# Fitting a minibinder to a helical site on a CZB domain-containing protein

The target is a CZB domain-containing protein from Betaproteobacteria, possibly just one domain of it. The site is a long helical surface where leucine, isoleucine, valine and alanine lie among polar and acidic residues. The binder has 77 residues and presents two helices joined by a loop.

Target sequence: MFFPRKTGAEADRRIAELAAENEALRQRAGELEETLAACRSECDETSRKLADWGRLLQNMERFGASLASTQQTMAGMAQTLKREKTEAQEAGEITNGSRDMMHHISRNLGALSDYSRQTMTTVEGLNANTEQIGGILDLIKEIADQTNLLALNAAIEAARAGEAGRGFAVVADEVRKLAERTAKATSEIGALVTTIQRDTHQAKAGIEALAGRADSVGSDGAKATESLENILALSQKVESAIALAALRSFTELAKLDHSVFKFEVYKVFMGVSEKGADDFANHTACRLGKWYYEGEGKHCFAKFDGYAAMEAPHIAVHRHGRDALAAYAAGDFAAGNRALEQMEAASLEVLACLERMAVCGESHPEIRCAA

Starting binder sequence: SSPPEQVEEPQEMKNRVARLLIIILQELIDGLQAVRIILDWLEGEGINVDATRRWKAMVEKYKSKARRAIRILEGKL

Structure prediction before any mutation:
């Protein structure tokens, strides 16, 4: 049978080499599969962590909406305080006008008192004159009655003298009739005098009641004037308290505005905002900037502690925030983070200056903003 | 403007009443004087002389009272 022996030994040796090589390859393949499985597991874990971070960043965006809602509430409070300040000033003006009216009422009561005294003097004079006239009427009545009696007696005696006395009896009878007419006229005038005396007494009582009412109005006017002085003092206190609350409210709003500004910058770095540097206001266009350069800050608070010191860090906050966004857009995250650190440092200085201003206002409640 | 009409009215009314009362008193004096003339004639005739003299004294008394009343009204004393 034809089987070469050298070939058989060489073939067996080659089979063993291939078997060893196959086993080495299978072991390497197994090791690579384990490495691949570990890599996939690590990739899956990393993917879950990224998804968890993505959800966290979405929740931080909802937090930003809460900050914006708080800004709107604080801005509304600032407008309410401004309106209340105006109302307190108007109350003071109304109170001053009412005090002027009380002075006018006081002068009119003085004039009324003078007129009442003059009228009382006239009424008393009229009463005295009517009493004197009454006394004269009583005397005329007496004289008329005696004239009547004397004339009657003269007429009787003239009639006794017969024809010679007849002319005298006629004259005596005419005097008697005159006396009777006079007594009647005197009685009628006496009734008129009694009416005048009653009317004079009623006029006197009316003037006394008027004087009593004038005194009561004068007393009420004095009480009203005291109340008006108290209201004026209260109005000034309320205006001062509102001015303090308005400054504190604005400085807290300005702090919150810059917290929202920084949060919007961080949202760009987190990948949840696409805003660039040009979408952010500079230091003159923000609410604090308008207040500082054009508004109440410049006109009313320029000498307050922290005002002058605030300008440089306020400029720096806006500049470093914009520089951070520019570095991020260029892909320079390390430069972006350094700019963010500088922004935060400047922001702390702005917050400190705003707090110093608020405390300064609270320590000097007498200071008022002129128009 | 003008003084109140009310201030002058009481004095003007008093003056008008006083003038009327003076006229009445003068008429009574004239009447008493007429009675005096009659009593003078009765005394001259011897008629009731004692009563006539008393009545003449009464006439002069009341004429005097009336003249005093006129002086009061004229002077407003």
């Amino acid at each position: 049978m034809f089987f070469p022996r050298k070939t058989g030994a060489e073939a067996d040796r080659r089979i063993a080499e291939l078997a060893a090589e196959n086993e080495a390859l299978r072991q390497r393949a197994g090791e690579l599969e384990e490495t691949l499985a570990a890599c996939r597991s690590e990739c899956d874990e990393t993917s879950r962590k990224l998804a968890d971070w993505g959800r966290l960043l979405q929740n931080m965006e909802r937090f930003g909406a809460s900050l914006a809602s708080t800004q709107q509430t604080m801005a509304g409070m600032a407008q309410t305080l401004k309106r209340e300040k105006t109302e307190a000033q108007e109350a003071g003006e109304i109170t001053n006008g009412s005090r002027d009216m009380m002075h006018h009422i006081s002068r009119n009561l003085g004039a009324l008192s003078d007129y009442s005294r003059q009228t009382m003097t006239t009424v008393e004079g009229l009463n005295a004159n009517t009493e004197q006239i009454g006394g004269i009427l009583d005397l005329i009545k007496e004289i008329a009655d005696q004239t009547n009696l004397l004339a009657l007696n003269a007429a009787i005696e003239a009639a006794r003298a017969g024809e010679a006395g007849r002319g005298f009896a006629v004259v005596a009878d005419e005097v008697r009739k005159l006396a009777e007419r006079t007594a009647k006229a005197t009685s009628e005038i006496g009734a008129l005098v009694t009416t005048i005396q009653r009317d004079t007494h009623q006029a006197k009582a009316g003037i006394e009641a008027l004087a009593g009412r004038a005194d009561s109005v004068g007393s009420d006017g004095a009480k009203a004037t005291e109340s008006l002085e108290n209201i004026l003092a209260l109005s000034q206190k309320v205006e001062s308290a509102i001015a303090l609350a308005a400054l504190r409210s604005f400085t807290e709003l300005a702090k919150l505005d810059h917290s929202v500004f920084k949060f919007e910058v961080y949202k760009v770095f987190m990948g949840v905002s696409e805003k660039g540097a040009d979408d952010f206001a500079n230091h003159t266009a923000c609410r604090l900037g308008k207040w500082y350069y054009e508004g109440e800050g410049k006109h009313c608070f320029a000498k307050f502690d922290g005002y002058a010191a605030m300008e440089a860090p306020h400029i720096a906050v806006h500049r470093h925030g914009r520089d951070a966004l520019a570095a991020y857009a260029a892909g320079d995250f390390a430069a972006g983070n350094r700019a963010l650190e500088q922004m935060e440092a400047a922001s702390l200085e702005v917050l400190a200056c705003l707090e110093r201003m608020a405390v300064c206002g609270e320590s000097h409640p007498e200071i008022r903003c002129a128009a | 403007s003008s003084p109140p009409e009310q201030v002058e009215e009481p004095q003007e009314m008093k003056n008008r009443v006083a003038r009327l009362l003076i006229i009445i008193l003068q008429e009574l004096i004239d009447g008493l004087q007429a009675v005096r003339i009659i009593l003078d004639w009765l005394e001259g005739e011897g008629i009731n002389v004692d009563a006539t003299r008393r009545w003449k004294a009464m006439v002069e008394k009341y004429k005097s009272k009336a003249r005093r009343a006129i002086r009061i009204l004229e002077g407003k004393l």

All structures and changes in binding described here are predictions, not measurements. Each variant is built from, and compared with, the working design, meaning the best one so far.

## Helix 1 and the neighbouring face of helix 2

Problem: Binder residue I38, late in helix 1, rests against the target's F168, V171 and A172. What does I38R do?

Solution: It is expected to reduce affinity sharply, and the variant has no reliably modelled placement on the target. The likely reason is that these nonpolar neighbours offer nothing to balance arginine's charge. I38 stays.

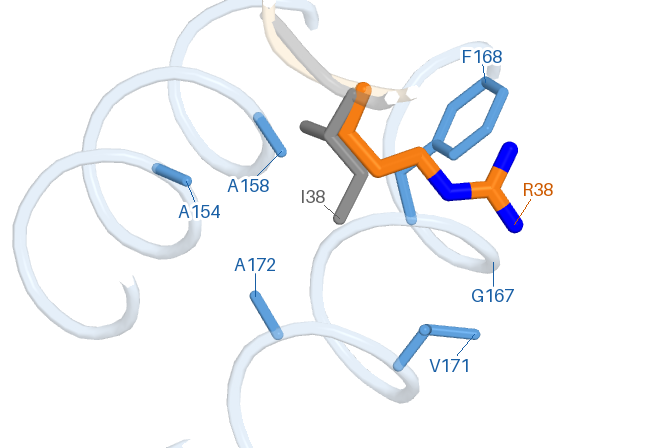
I38R overlaid on the earlier pose near target F168, V171 and A172, with the old side chain gray, the new one orange and target residues blue. Each close-up shows one of several predicted models, with close polar atoms joined by dashes; some don't hold up in repeat predictions, and the text doesn't count them.

Problem: Midway along helix 1, the binder's L28 meets target I143, A144, T147 and T182. How does L28F compare?

Solution: This edit is expected to reduce affinity and is discarded. The binding geometry becomes uncertain, perhaps because a broad, rigid ring fits poorly where leucine's branched tip sits.

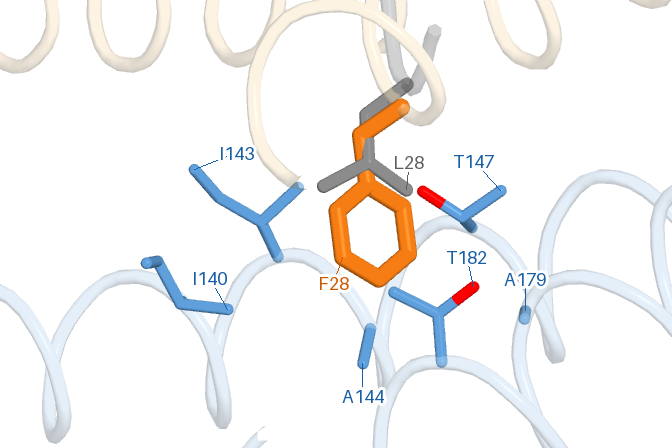
L28F among target I143, A144, T147 and T182.

Problem: Q6, near the binder's N-terminus, has no lasting contact with the target. What follows from Q6K?

Solution: Predicted affinity is essentially unchanged, so Q6 remains. Lysine finds no stable partner either, which suggests that its added charge is too far from the target to matter.

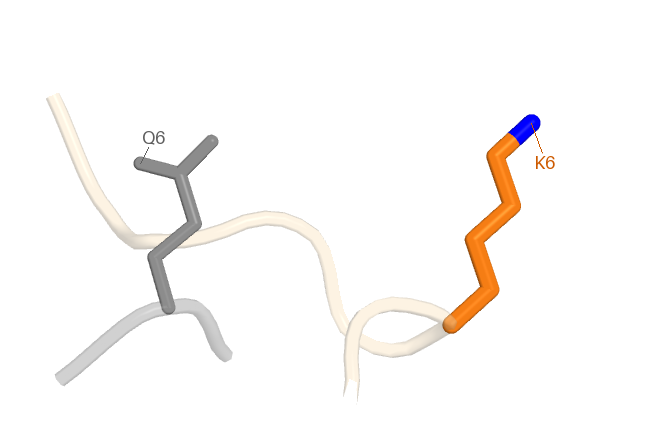
Q6K, with the old binder overlaid on the new pose and no target residue near enough to draw.

Problem: In binder helix 2, M58 lies against target L150. How does M58Y fare?

Solution: The variant is expected to bind about as well, and M58 is kept. Tyrosine touches the same leucine and gains no other partner, so either side chain seems able to cover it.

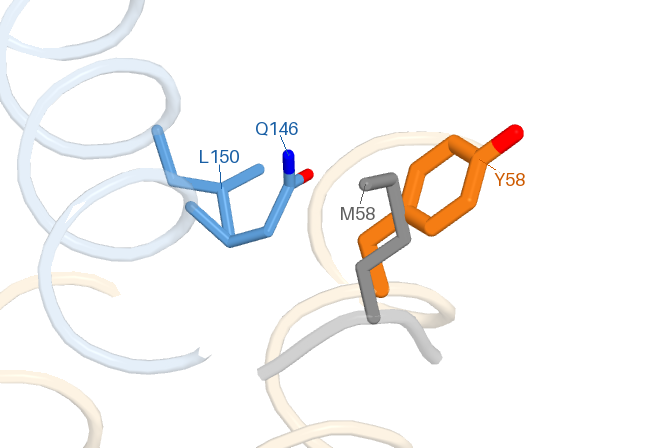
M58Y beside target Q146 and L150.

Problem: Return to binder L28 and its target neighbours I143, A144, T147 and T182. What happens with L28A?

Solution: Alanine is expected to reduce affinity, and no dependable bound arrangement emerges. A methyl group probably leaves a gap. Taken with the phenylalanine result, this suggests a space suited to leucine's size and shape, and L28 stays.

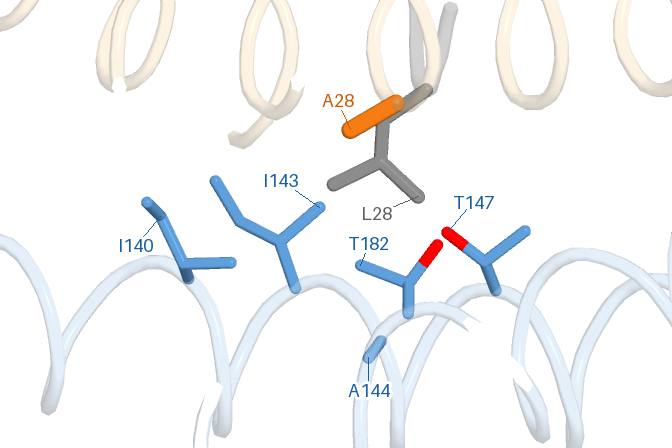
L28A among target I143, A144, T147 and T182.

Problem: In binder helix 1, M13 only grazes target I196, V17 touches I133, V35 meets L150, A151 and V175, and L42 touches E157. What is the effect of M13E/V17I/V35I/L42F?

Solution: Together these edits are expected to enhance affinity, and the variant becomes the working design. Binder E13 settles against target I196, presumably through its methylene groups, while I17 turns to target I189, L192 and V193. Binder I35 trades target L150 for A154 and A172, keeping A151 and V175, and F42 spreads over target A154, E157 and A158.

Other contacts shift too. Binder K14 exchanges target N129 for L126 and I133, and binder L20 reaches target I189. Binder L28 and I47 lose touch with target A144 and A161, respectively. Fuller coverage of nonpolar surface plausibly explains the gain, but no single edit can be credited.

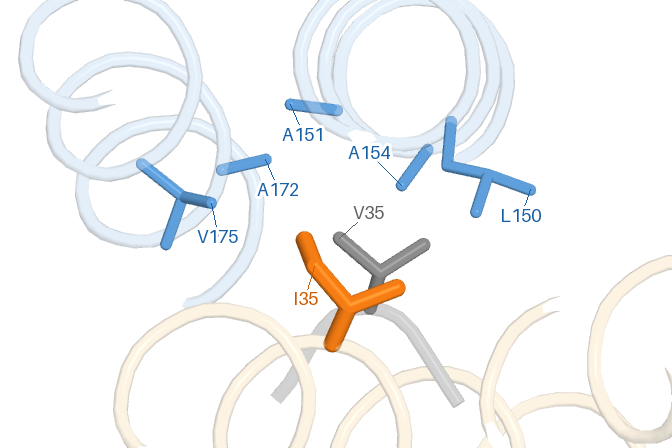
V35I with target L150, A151, A154, A172 and V175.

## Helix 2 and the middle of the interface

Problem: Near the end of helix 2, binder L73 leans on target I136. What does L73F do?

Solution: A large reduction in affinity is expected, and L73 is retained. The variant cannot be placed with confidence. Both residues are hydrophobic, so shape is the likelier cause: the ring may crowd the target or disturb the binder's own helix pairing.

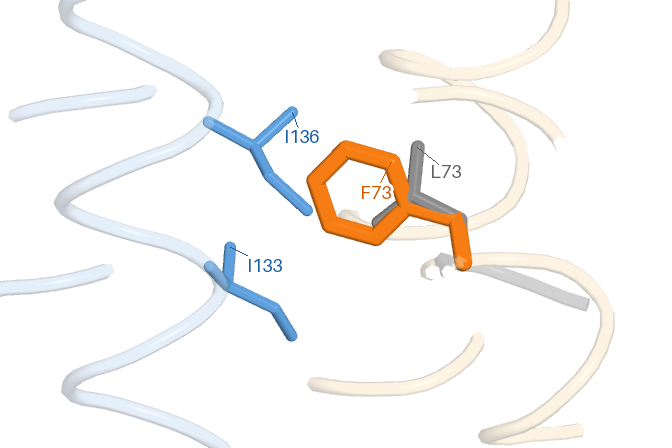
L73F overlaid on the earlier pose near target I133 and I136.

Problem: Binder I24, L25 and L32 in helix 1 touch target T182, I140 and T147, respectively. Binder Y62 in helix 2 lies across target E142, I143 and Q146. How does I24T/L25M/L32Y/Y62K compare?

Solution: This set is expected to reduce affinity greatly, and none of it is carried forward. With no trustworthy model of the complex, the cause is unclear. Threonine offers less nonpolar surface, methionine is more flexible, tyrosine needs more room than leucine, and lysine replaces a flat ring with a charged chain. Any of these could contribute.

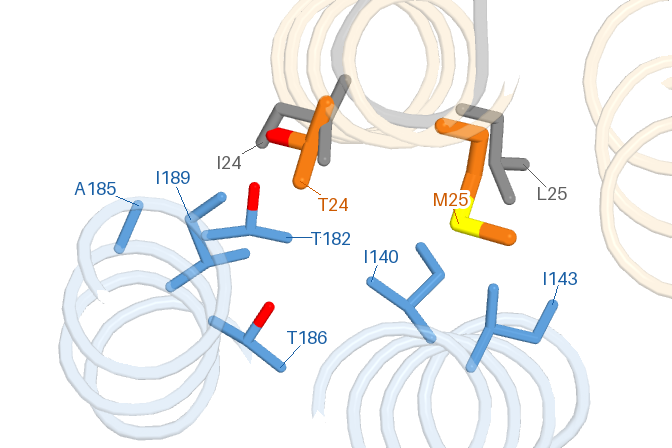
I24T and L25M overlaid on the earlier pose near target I140, T182 and I189.

Problem: W55, in binder helix 2, spans target L150, N153 and E157. What comes of W55Y?

Solution: The edit is expected to reduce affinity, so W55 stays. Tyrosine still touches L150 and N153, and even forms a hydrogen bond to N153, but it loses E157. Tryptophan's broader ring system appears to be worth more here than the new bond.

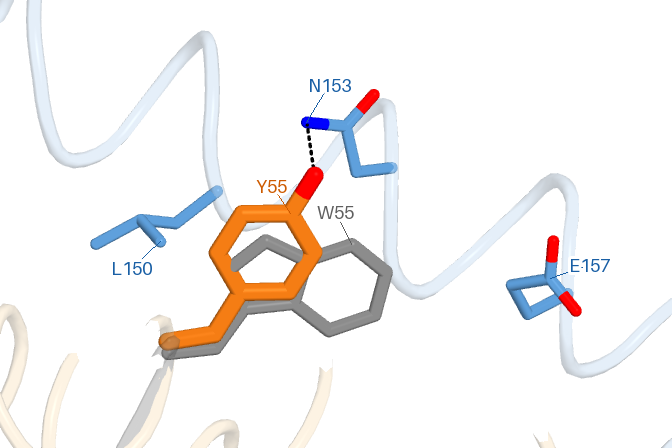
W55Y beside target L150, N153 and E157.

## The two ends of the binder

Problem: Binder P4, at the start of helix 1, makes no consistent target contact. What is the effect of P4I?

Solution: Isoleucine is expected to enhance affinity and joins the working design. It reaches target Y115 and T119, whose ring and methyl group suit a nonpolar partner. The gain probably comes from extending the interface, though removing proline could also alter the backbone.

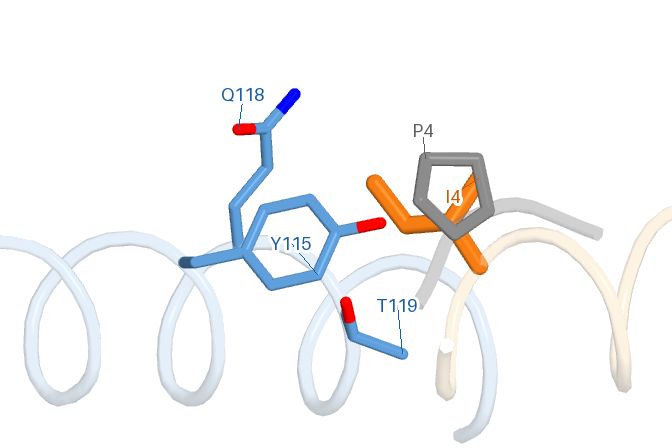
P4I near target Y115, Q118 and T119.

Problem: One turn along, binder V7 touches target V123. How does V7I fare?

Solution: Affinity is expected to stay about level, and V7 remains. Isoleucine keeps V123 and adds target T122, while binder P3 meets target G206. The contacts alone do not explain why these additions bring no clear benefit.

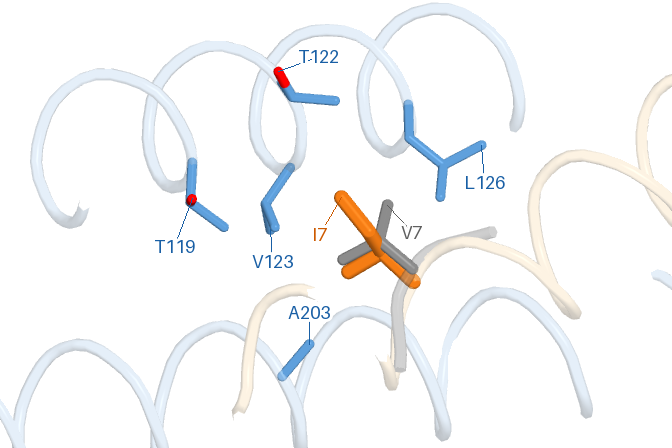
V7I near target T122 and V123.

Problem: At the end of helix 2, binder K76 lies against target N129 and Q132 and hydrogen-bonds to Q132. What follows from K76I?

Solution: This edit is expected to enhance affinity, and the working design takes it up. Isoleucine keeps both neighbours but gives up the hydrogen bond. An exposed bond competes with water and may be worth little, while a compact, uncharged side chain may settle here more easily than lysine.

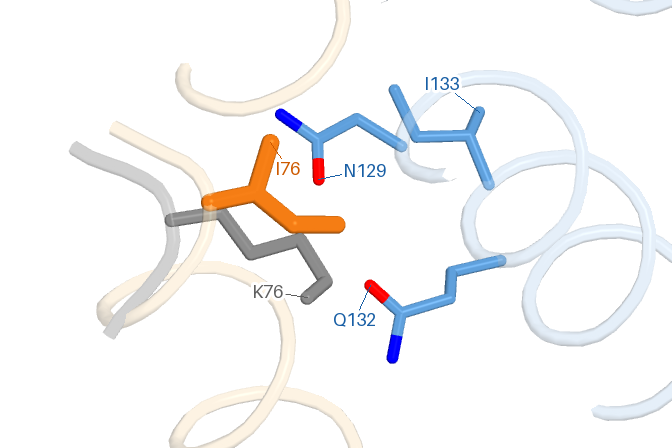
K76I beside target N129, Q132 and I133.

## Where both helices meet the target

Problem: In helix 1, binder L25 and L32 touch target I140 and T147, respectively. In helix 2, binder K65 lies along target L139 and forms a salt bridge with E142, while binder A69 touches target I136. What does L25M/L32T/K65F/A69W do?

Solution: The combination is expected to reduce affinity severely and is set aside. Its position on the target is unresolved. Phenylalanine cannot form the salt bridge, tryptophan may not fit in alanine's space, and two contacting leucines are replaced. These effects cannot be separated. L25M also appears in the earlier set with I24T, but it is never tried alone.

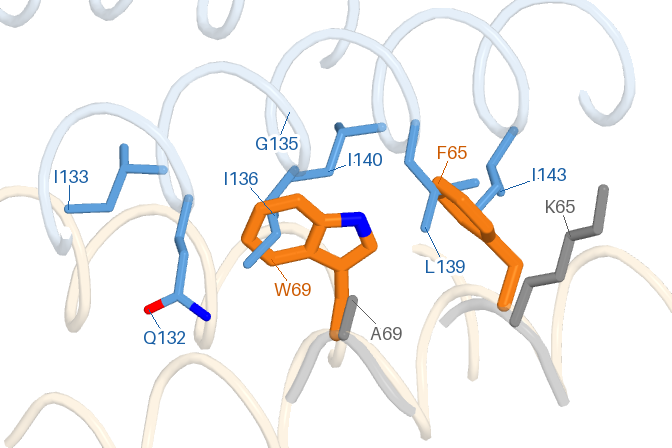
K65F and A69W overlaid on the earlier pose near target I136, L139 and I140.

## What the target asks of a binder

The best design overall carries P4I/M13E/V17I/V35I/L42F/K76I. Its interface is modelled with confidence, and it is expected to bind far more strongly than the starting design.

Final binder sequence: SSPIEQVEEPQEEKNRIARLLIIILQELIDGLQAIRIILDWFEGEGINVDATRRWKAMVEKYKSKARRAIRILEGIL

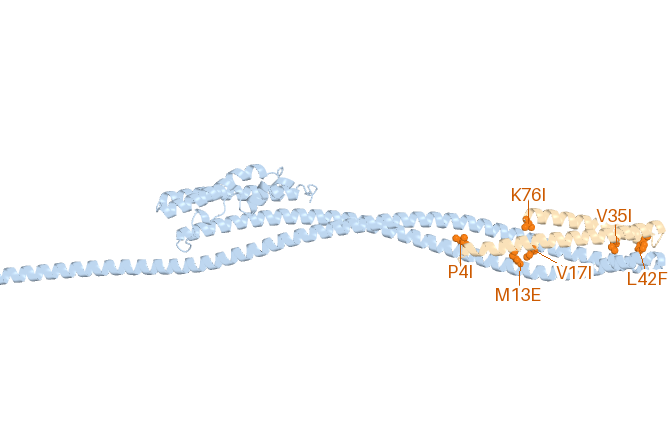
The final complex, with the target pale blue, the binder pale orange and side chains that differ from the start shown as orange spheres.

The predictions favor a long, mostly nonpolar binder face with closely matched side chains. Single edits support keeping binder L28 by target I143 and T182, binder I38 by target F168, V171 and A172, and binder L73 by target I136. They also support the broad ring of binder W55 across target L150, N153 and E157. At the ends, isoleucine is preferred at binder position 4, by target Y115, and at 76, by target N129 and Q132.

Binder E13, I17, I35 and F42 are favored as a group. The evidence for keeping the aliphatic I24, L25 and L32, aromatic Y62, small A69 and salt-bridging K65 also comes only from combined edits. Binder positions 6, 7 and 58 tolerate the substitutions tried.

The predictions argue against arginine at binder position 38, phenylalanine at 28 or 73, and a smaller residue at 28 or 55. On this surface, fit appears to count for more than added bulk or an extra hydrogen bond.